# An antibody interface on a DUF721 protein

The binder, an antibody Fv, covered a largely helical surface on a DUF721 domain-containing protein from the Parcubacteria group. Acidic and basic side chains there surrounded a small nonpolar patch, and a loop added a lysine.

Target: MTIHHISALLSKSIRQAGIEPQIRGARVIEQFHEIVLEIMGEAIAKKVNAQYIKNGTLTVAVFSSVVGQELKLREREILQRINGSSKNPTIERLRFLV

Starting design: VH: QVQLVQSGAEVKKPGASVKVSCKASGYSILSNRIHWVRQAPGQGLEWMGEIFPFLNTANYNEKFKSRVTMTRDTSTSTVYMELSSLRSEDTAVYYCARKKLGIPPSLWGQGTTVTVSS VL: DIQMTQSPSSLSASVGDRVTITCRASQGINKELAWYQQKPGKAPKLLIYSASTLQTGVPSRFSGSGSGTDFTFTISSLQPEDIATYYCQQGYSDLPTFGQGTKLEIK

Here is the predicted structure of the unmutated complex.
């Protein structure tokens, strides 16, 4: 088996997965809102809007720094529930924008 | 009592549209996804799509994507499924069902019979 | 799309019999498999999810097992009220799909 053959197989596999990460990213954003609704309630969830994922960081817009602090206190639980799904990309941290 | 109550039976002509309602009682419609599943006479179950009322976002089975629209009205705790350009093969019972995270749909509406005939 | 194939498509059994229904997925779905019961004119009722987890309020005579592509649903001792059509459903993919159903009748 040549290095060229192995490289070609890897390139094909990466291309086939290219759409899946974007679909998984959109799914993570929806699941973030579902999780916040479940653990923090509707009042807090309405003040939060997940924006995008970049480099393992989920960026979340929040109404105020108080809401951001409430989310930070629960960050580990939120991430554990997101990362518990084998379909999701791993999210290492939340980033809050006021 | 927690339940989903759907609108009544409908008879439609080919080419028309139907809009089925699904009203949540005893809980907030915002909290969970609502799935729509249909069943033609004597046939199995077919998933049509889902709506996440909190975000007002929907995902559709590609088979129906050009003809189906799912919406919500938070003030009445109701979601809707509208199917356009009806054909005789759209004759079915249409169900809404609540899906909690991690659990398949477990709270179902009573079903809405839609009959499409000339 | 993930196709779900049930076997048999119908069966007759006597009260007290052990009843087994199988479901095969066209590709691996881990344990993301549910079993529903549907009686005529009624909505489906969730019995089992995650292949083997019994839904709250469901009698213990119902059970499920399996992982990957092959799944089994069992009624340990058939009761008259178990007359229904049974469906498996995968929730692994973004397009949930159901088996074609197994109609269960009492002899």
């Amino acid at each position: 088996m040549t290095i060229h053959h192995i490289s070609a197989l890897l390139s094909k596999s990466i291309r086939q997965a290219g759409i899946e990460p974007q679909i998984r990213g959109a799914r993570v954003i929806e699941q973030f809102h579902e999780i916040v609704l479940e653990i923090m309630g509707e009042a807090i969830a309405k003040k939060v809007n997940a924006q995008y994922i970049k480099n393992g960081t989920l960026t979340v817009a929040v109404f105020s720094s108080v809401v951001g602090q409430e989310l930070k206190l629960r960050e580990r639980e939120i991430l554990q529930r997101i990362n518990g799904s084998s379909k999701n990309p791993t999210i290492e941290r939340l980033r809050f924008l006021v | 009592q927690v339940q989903l109550v759907q609108s009544g039976a409908e008879v439609k002509k080919p080419g028309a549209s139907v809009k089925v309602s699904c009203k949540a009682s005893g809980y907030s419609i915002l909290s969970n996804r609502i799935h729509w599943v249909r069943q033609a006479p004597g046939q199995g179950l077919e998933w049509m799509g889902e709506i996440f009322p909190f975000l007002n976002t929907a995902n559709y089975n590609e088979k129906f994507k050009s003809r189906v629209t799912m919406t919500r009205d938070t003030s009445t705790s109701t979601v809707y499924m509208e199917l356009s350009s009806l054909r005789s093969e759209d004759t079915a019972v249409y169900y809404c069902a609540r899906k909690k995270l991690g659990i398949p749909p477990s709270l179902w509406g009573q079903g809405t019979t839609v009959t499409v005939s000339s | 799309d993930i196709q779900m194939t049930q076997s048999p498509s119908s069966l007759s059994a006597s009260v007290g019999d052990r009843v087994t229904i199988t479901c095969r997925a066209s590709q691996g779905i881990n344990k993301e498999l549910a079993w529903y019961q549907q009686k005529p004119g009624k909505a489906p009722k969730l019995l089992i999810y995650s292949a083997s987890t019994l839904q709250t309020g469901v009698p213990s005579r119902f059970s499920g097992s399996g992982s990957g592509t092959d799944f089994t649903f069992t009624i340990s001792s058939l009761q008259p009220e178990d007359i229904a059509t049974y469906y498996c459903q995968q929730g692994y993919s973004d397009l949930p799909t159901f088996g074609q159903g197994t109609k269960l009748e009492i002899k």

All structures and outcomes here were predicted by computation, not measured. Numbering is sequential along each chain. Binder residues are marked heavy or light, and all others belong to the target.

## The loop and the helical face

The first step put tyrosine in place of light Ser93, which grazed Lys87. The variant was predicted to be about as good a binder as the running best, the starting design, and was not kept. Tyrosine also only grazed Lys87, so its ring apparently added little.

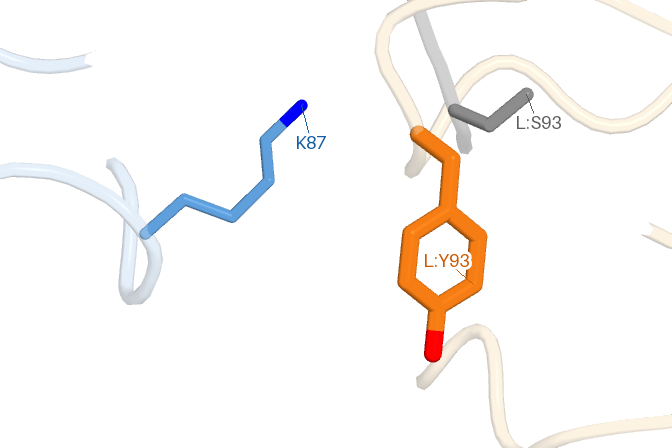
Tyrosine (orange) in place of light Ser93 (gray), with target Lys87 (blue). The close-ups each come from a single predicted structure, whose polar contacts are dashed; the text goes by what most predictions agree on, which may be fewer bonds.

Next came glycine in place of heavy Phe52, which lay against His33, Glu34 and Leu37, and tryptophan in place of light Tyr92, which touched Lys87 and hydrogen-bonded to it through the backbone. The variant was expected to bind far worse. It could not be placed reliably, and either the missing ring or the larger one might have been responsible.

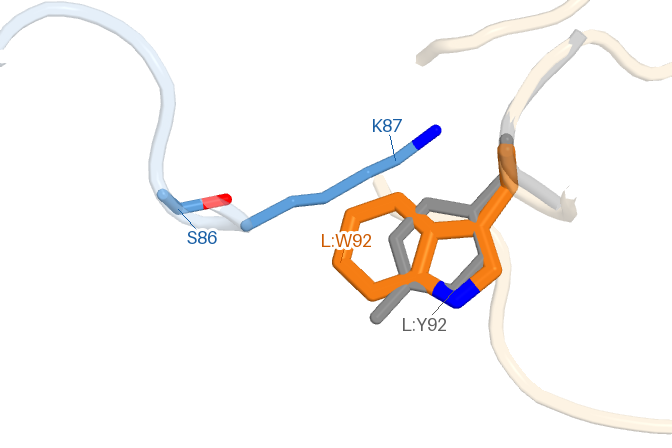
Tryptophan in place of light Tyr92, overlaid on the earlier pose, with Ser86 and Lys87.

Glycine in place of heavy Leu55, which rested on Glu30 and His33, was paired with phenylalanine in place of heavy Leu101, which skimmed Glu34, Ile35 and Glu38. The pair amounted to a large predicted loss for binding. No dependable complex emerged; lost packing and crowding were both possible causes.

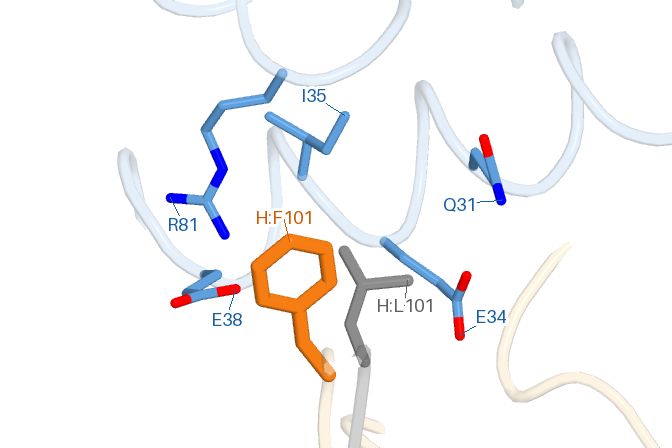
Phenylalanine in place of heavy Leu101, overlaid on the earlier pose, with Glu34, Ile35 and Glu38.

Histidine in place of heavy Ser31, which brushed Leu37, accompanied arginine in place of heavy Phe54, which sat against His33, Leu37, Ala45 and Lys46. Computed affinity stood far below that of the running best. The binding geometry was uncertain. Arginine may have suited that partly nonpolar patch poorly, but its effect was not isolated.

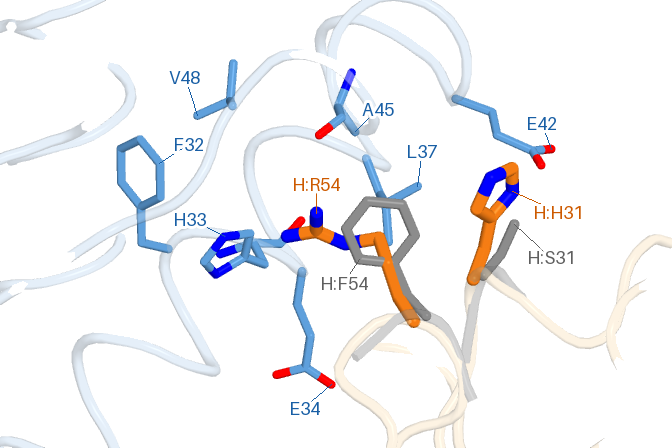
Arginine and histidine in place of heavy Phe54 and heavy Ser31, overlaid on the earlier pose, with His33, Leu37 and Ala45.

Asparagine was then tried in place of heavy Phe52, the ring against His33, Glu34 and Leu37. Carrying it, the binder was modelled as far weaker than the running best. Its position was unresolved, but a small polar amide presumably could not replace the ring's packing.

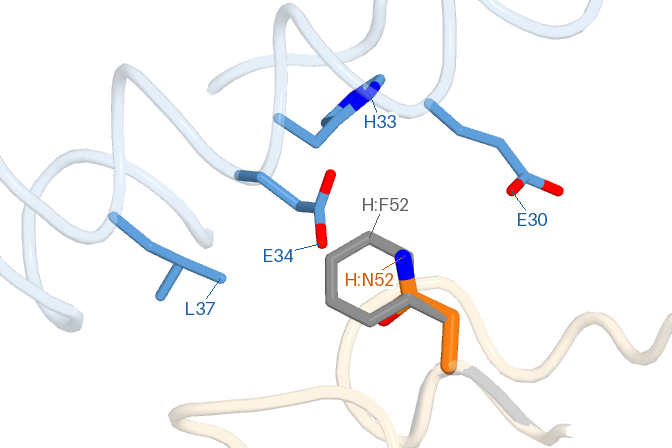
Asparagine in place of heavy Phe52, overlaid on the earlier pose, with His33, Glu34 and Leu37.

## The charged side chains of the helices

One step combined arginine in place of heavy Leu30, which touched Glu42, with serine in place of heavy Thr57, which hydrogen-bonded to Glu30. The variant was predicted to be a far worse binder than the running best. Without a trustworthy structure, contacts could not explain why.

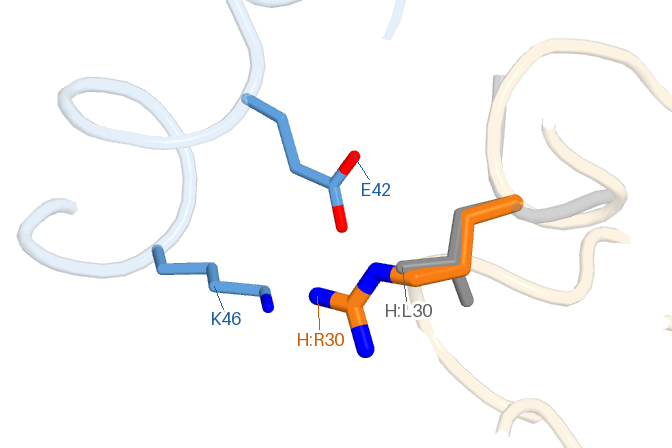
Arginine in place of heavy Leu30, overlaid on the earlier pose, with Glu42 and Lys46.

Glutamate went in place of light Asp94, which formed a salt bridge with Arg27. The variant was expected to bind about equally and was set aside. The bridge persisted, suggesting that either acid could reach the arginine.

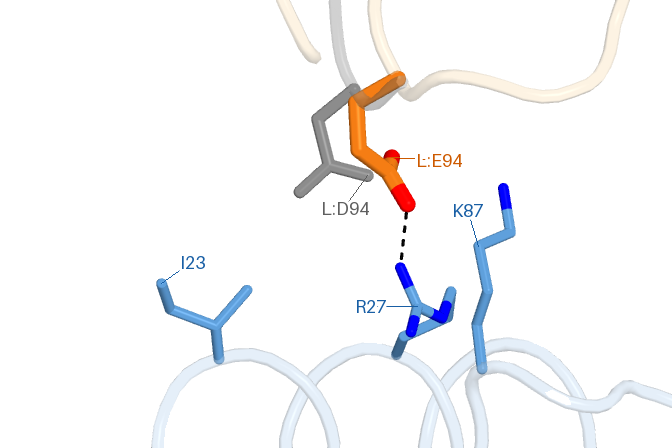
Glutamate in place of light Asp94, with Ile23, Arg27 and Lys87.

Asparagine in place of heavy Arg33 changed a residue that lay against Glu30 and Glu34 and formed salt bridges with both. This was a large predicted loss for binding. No convincing arrangement was found, perhaps because asparagine was too short to engage the glutamates.

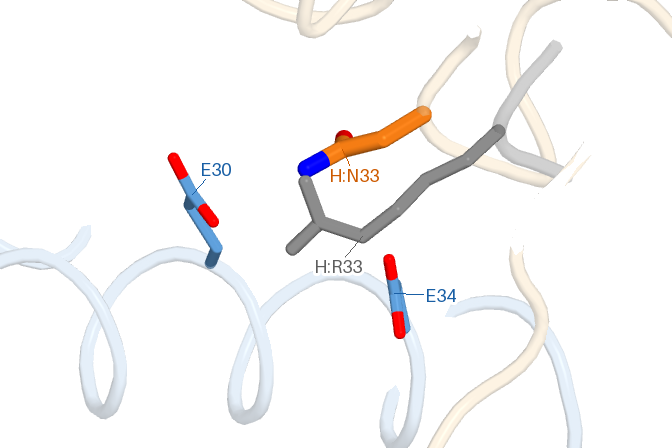
Asparagine in place of heavy Arg33, with target Glu30 and Glu34.

## The patch around target His33

Lysine was put in place of heavy Leu55, the neighbour of Glu30 and His33. Computed affinity stood far below that of the running best. The model settled on no clear orientation. Despite the nearby acid, the position seemed to need nonpolar packing more than a positive charge.

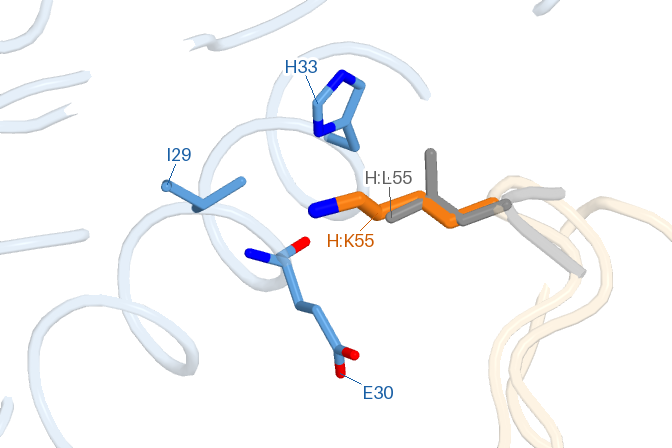
Lysine in place of heavy Leu55, overlaid on the earlier pose, with Ile29, Glu30 and His33.

Leucine followed in place of heavy Phe54, which spanned His33, Leu37, Ala45 and Lys46. Carrying it, the binder was predicted to be far weaker than the running best. Its placement was doubtful, but nonpolar character alone appeared insufficient here.

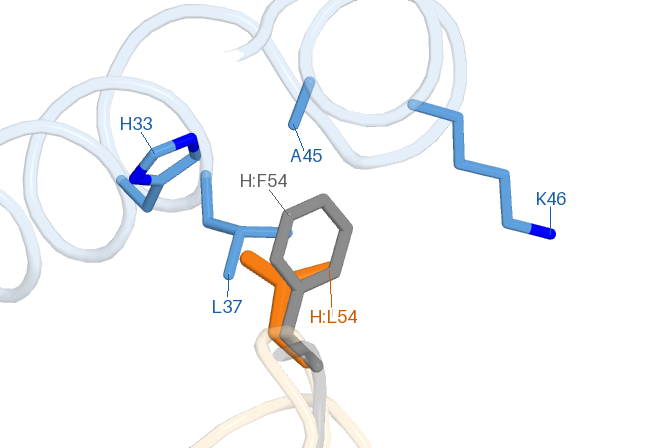
Leucine in place of heavy Phe54, overlaid on the earlier pose, with His33, Leu37, Ala45 and Lys46.

## The light chain's side of the interface

Tyrosine went in place of light Asp94, the salt-bridge partner of Arg27. The variant was predicted to be a better binder than the running best and was carried forward. The tyrosine lay against Arg27 and Lys87 and hydrogen-bonded to Asn88 and the Lys87 backbone, probably outweighing the lost bridge. Elsewhere, heavy Asn59 met Arg27, heavy Leu30 eased off Glu42, and heavy Glu50 approached the like charge of Glu30.

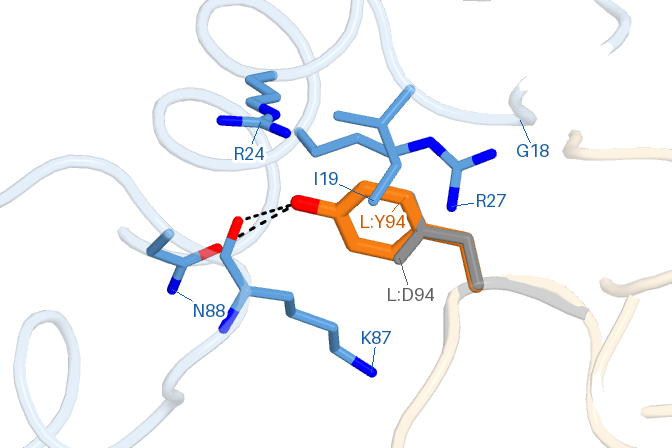
Tyrosine in place of light Asp94, the old binder overlaid on the new pose, with Arg27, Lys87 and Asn88.

On this background, aspartate was tried in place of light Ser93, still at the fringe of Lys87. The variant was expected to bind about equally and was not retained. Contact remained marginal, apparently too slight for the opposite charges to matter.

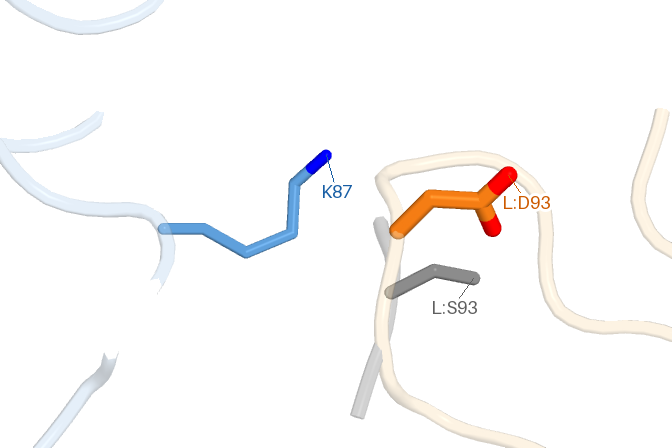
Aspartate in place of light Ser93, with Lys87.

Asparagine in place of light Lys31 altered a residue without lasting target contact. The mutation was essentially neutral for predicted binding and was dropped. Asparagine found no partner either, suggesting a position outside the interface.

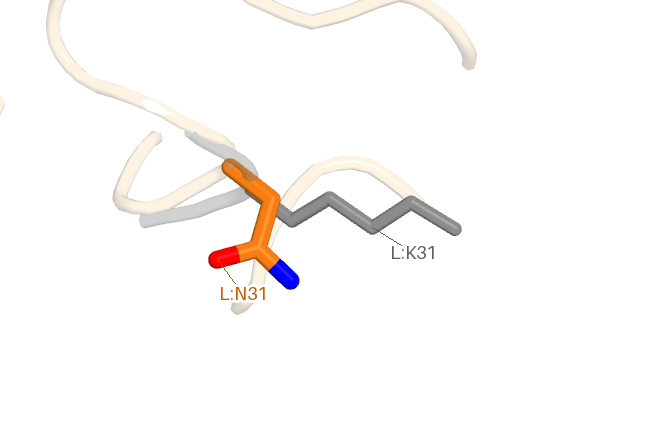
Asparagine in place of light Lys31, with no target residue near enough to draw.

## The heavy chain against the helices

Glutamate in place of heavy Leu30, now only brushing Leu37 and Glu42, came with tyrosine in place of heavy Arg33, which bridged Glu30 and Glu34. Computed affinity stood far below that of the running best. Tyrosine touched both of those target glutamates and hydrogen-bonded to Glu30, while the binder's new glutamate sat near Glu42. Repulsion there, the lost salt bridges, or both could have been responsible.

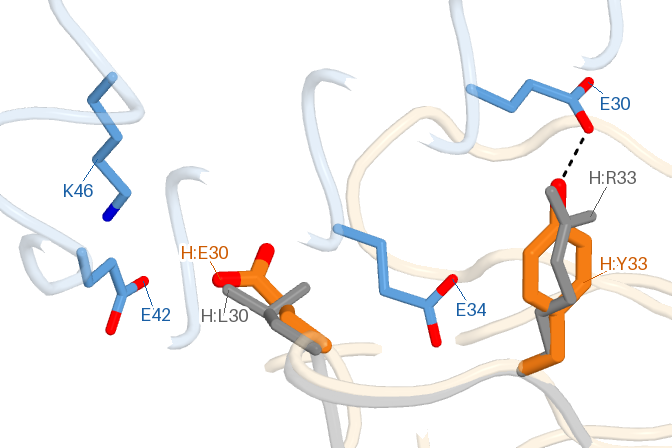
Tyrosine and glutamate in place of heavy Arg33 and heavy Leu30, the old binder overlaid on the new pose, with target Glu30, Glu34 and Glu42.

Tyrosine in place of heavy Arg33, that same bridging residue, was next paired with histidine in place of heavy Asn59, which touched Arg27 and hydrogen-bonded to it and Glu30. Carrying both, the binder was predicted to be far stronger and became the running best. Each new ring lay against Glu30 and hydrogen-bonded to it, and histidine also met Arg27.

Heavy Asn32 gained a hydrogen bond to Glu34, heavy Leu30 regained Glu42, and heavy Glu50 no longer crowded Glu30, although heavy Phe52 lost its packing against Leu37 and heavy Leu101 against Glu34. Surrounding Glu30 with polar rings plausibly helped, but neither mutation could be credited alone.

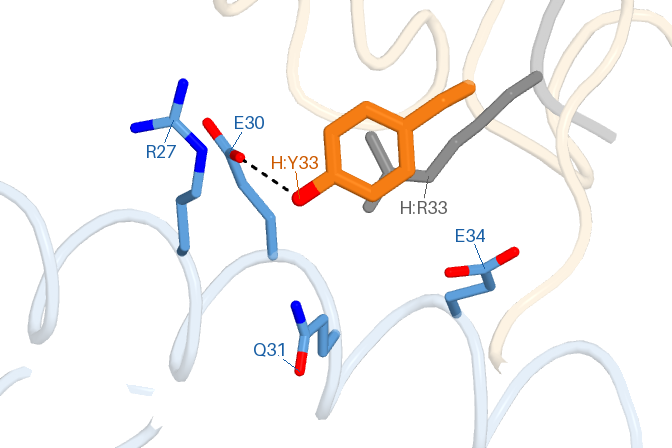
Tyrosine in place of heavy Arg33, with Arg27, Glu30, Gln31 and Glu34.

Leucine in place of heavy Phe54, still against His33, Leu37, Ala45 and Lys46, was revisited in this design. The variant was predicted to be a worse binder than the running best. Leucine reached only His33, and heavy Leu30 lost Glu42, suggesting that spanning the patch took a broader side chain.

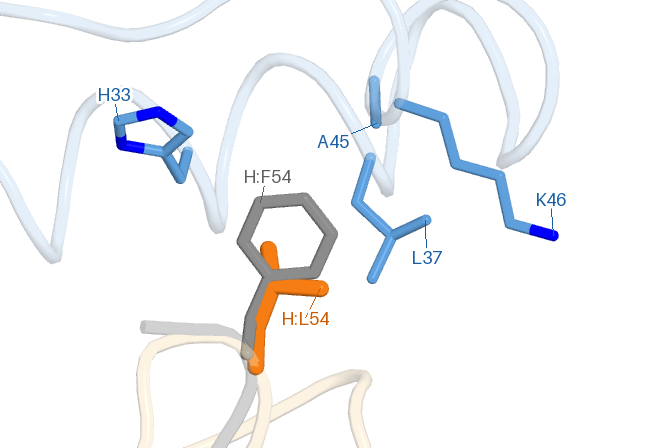
Leucine in place of heavy Phe54, with His33, Leu37, Ala45 and Lys46.

Asparagine in place of heavy Phe52, now against Glu30, His33 and Glu34, was joined by histidine in place of heavy Leu101, which touched Gln31, Ile35 and Arg81 and made a backbone hydrogen bond to Glu34. The variant was expected to bind far worse. No reliable structure resulted. Given its earlier effect alone, the asparagine may have sufficed to cause this.

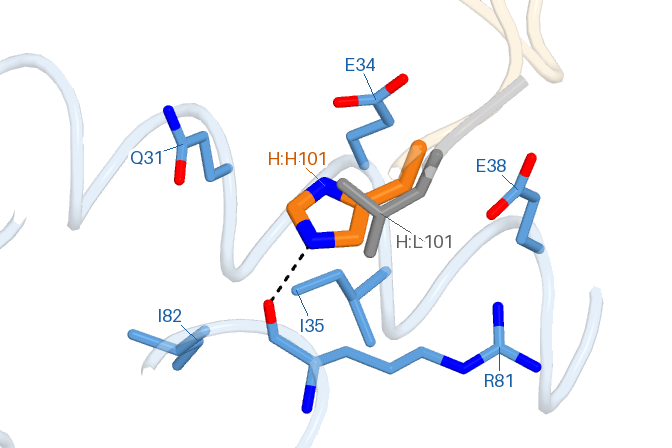
Histidine in place of heavy Leu101, with Gln31, Glu34, Ile35 and Arg81.

## The backbone beside target Lys87

Proline went in place of light Gly91, whose backbone hydrogen-bonded to Lys87. The mutation made little difference to predicted binding and was not adopted. Proline held no persistent contact, but the backbone of light Tyr92 picked up a bond to Lys87, possibly compensating.

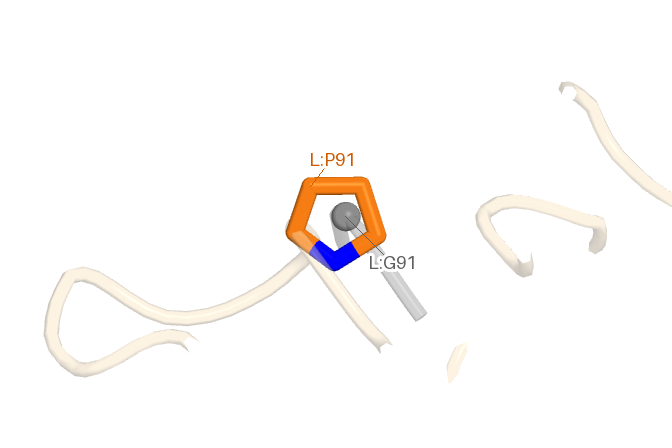
Proline in place of light Gly91, with no target residue near enough to draw.

## The whole interface

The best design carried tyrosine in place of light Asp94, tyrosine in place of heavy Arg33 and histidine in place of heavy Asn59. It was predicted to bind far better than the start, through a confidently modelled interface.

Final design: VH: QVQLVQSGAEVKKPGASVKVSCKASGYSILSNYIHWVRQAPGQGLEWMGEIFPFLNTAHYNEKFKSRVTMTRDTSTSTVYMELSSLRSEDTAVYYCARKKLGIPPSLWGQGTTVTVSS VL: DIQMTQSPSSLSASVGDRVTITCRASQGINKELAWYQQKPGKAPKLLIYSASTLQTGVPSRFSGSGSGTDFTFTISSLQPEDIATYYCQQGYSYLPTFGQGTKLEIK

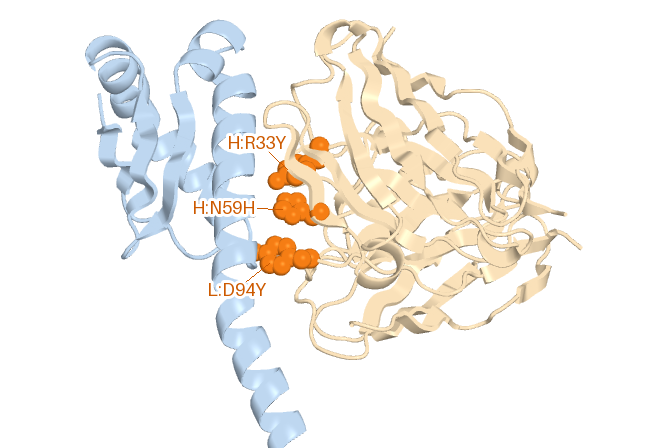
The final complex, with the target pale blue, the binder pale orange and the changed side chains as orange spheres.

For this target, the predictions favored broad packing supported by hydrogen bonds. Around target His33, that meant phenylalanine at heavy positions 52 and 54 and leucine at heavy 55. Around Glu30, they favored the polar rings of heavy Tyr33 and heavy His59 together, and between Arg27 and Lys87, tyrosine over an acid at light 94. Light positions 31, 91 and 93 tolerated the mutations tried.

They argued against shrinking either phenylalanine, placing lysine at heavy 55 or a short amide at heavy 33, and, less certainly, putting an acid beside Glu42. Even on this highly charged surface, an opposite charge was no guarantee of better predicted binding.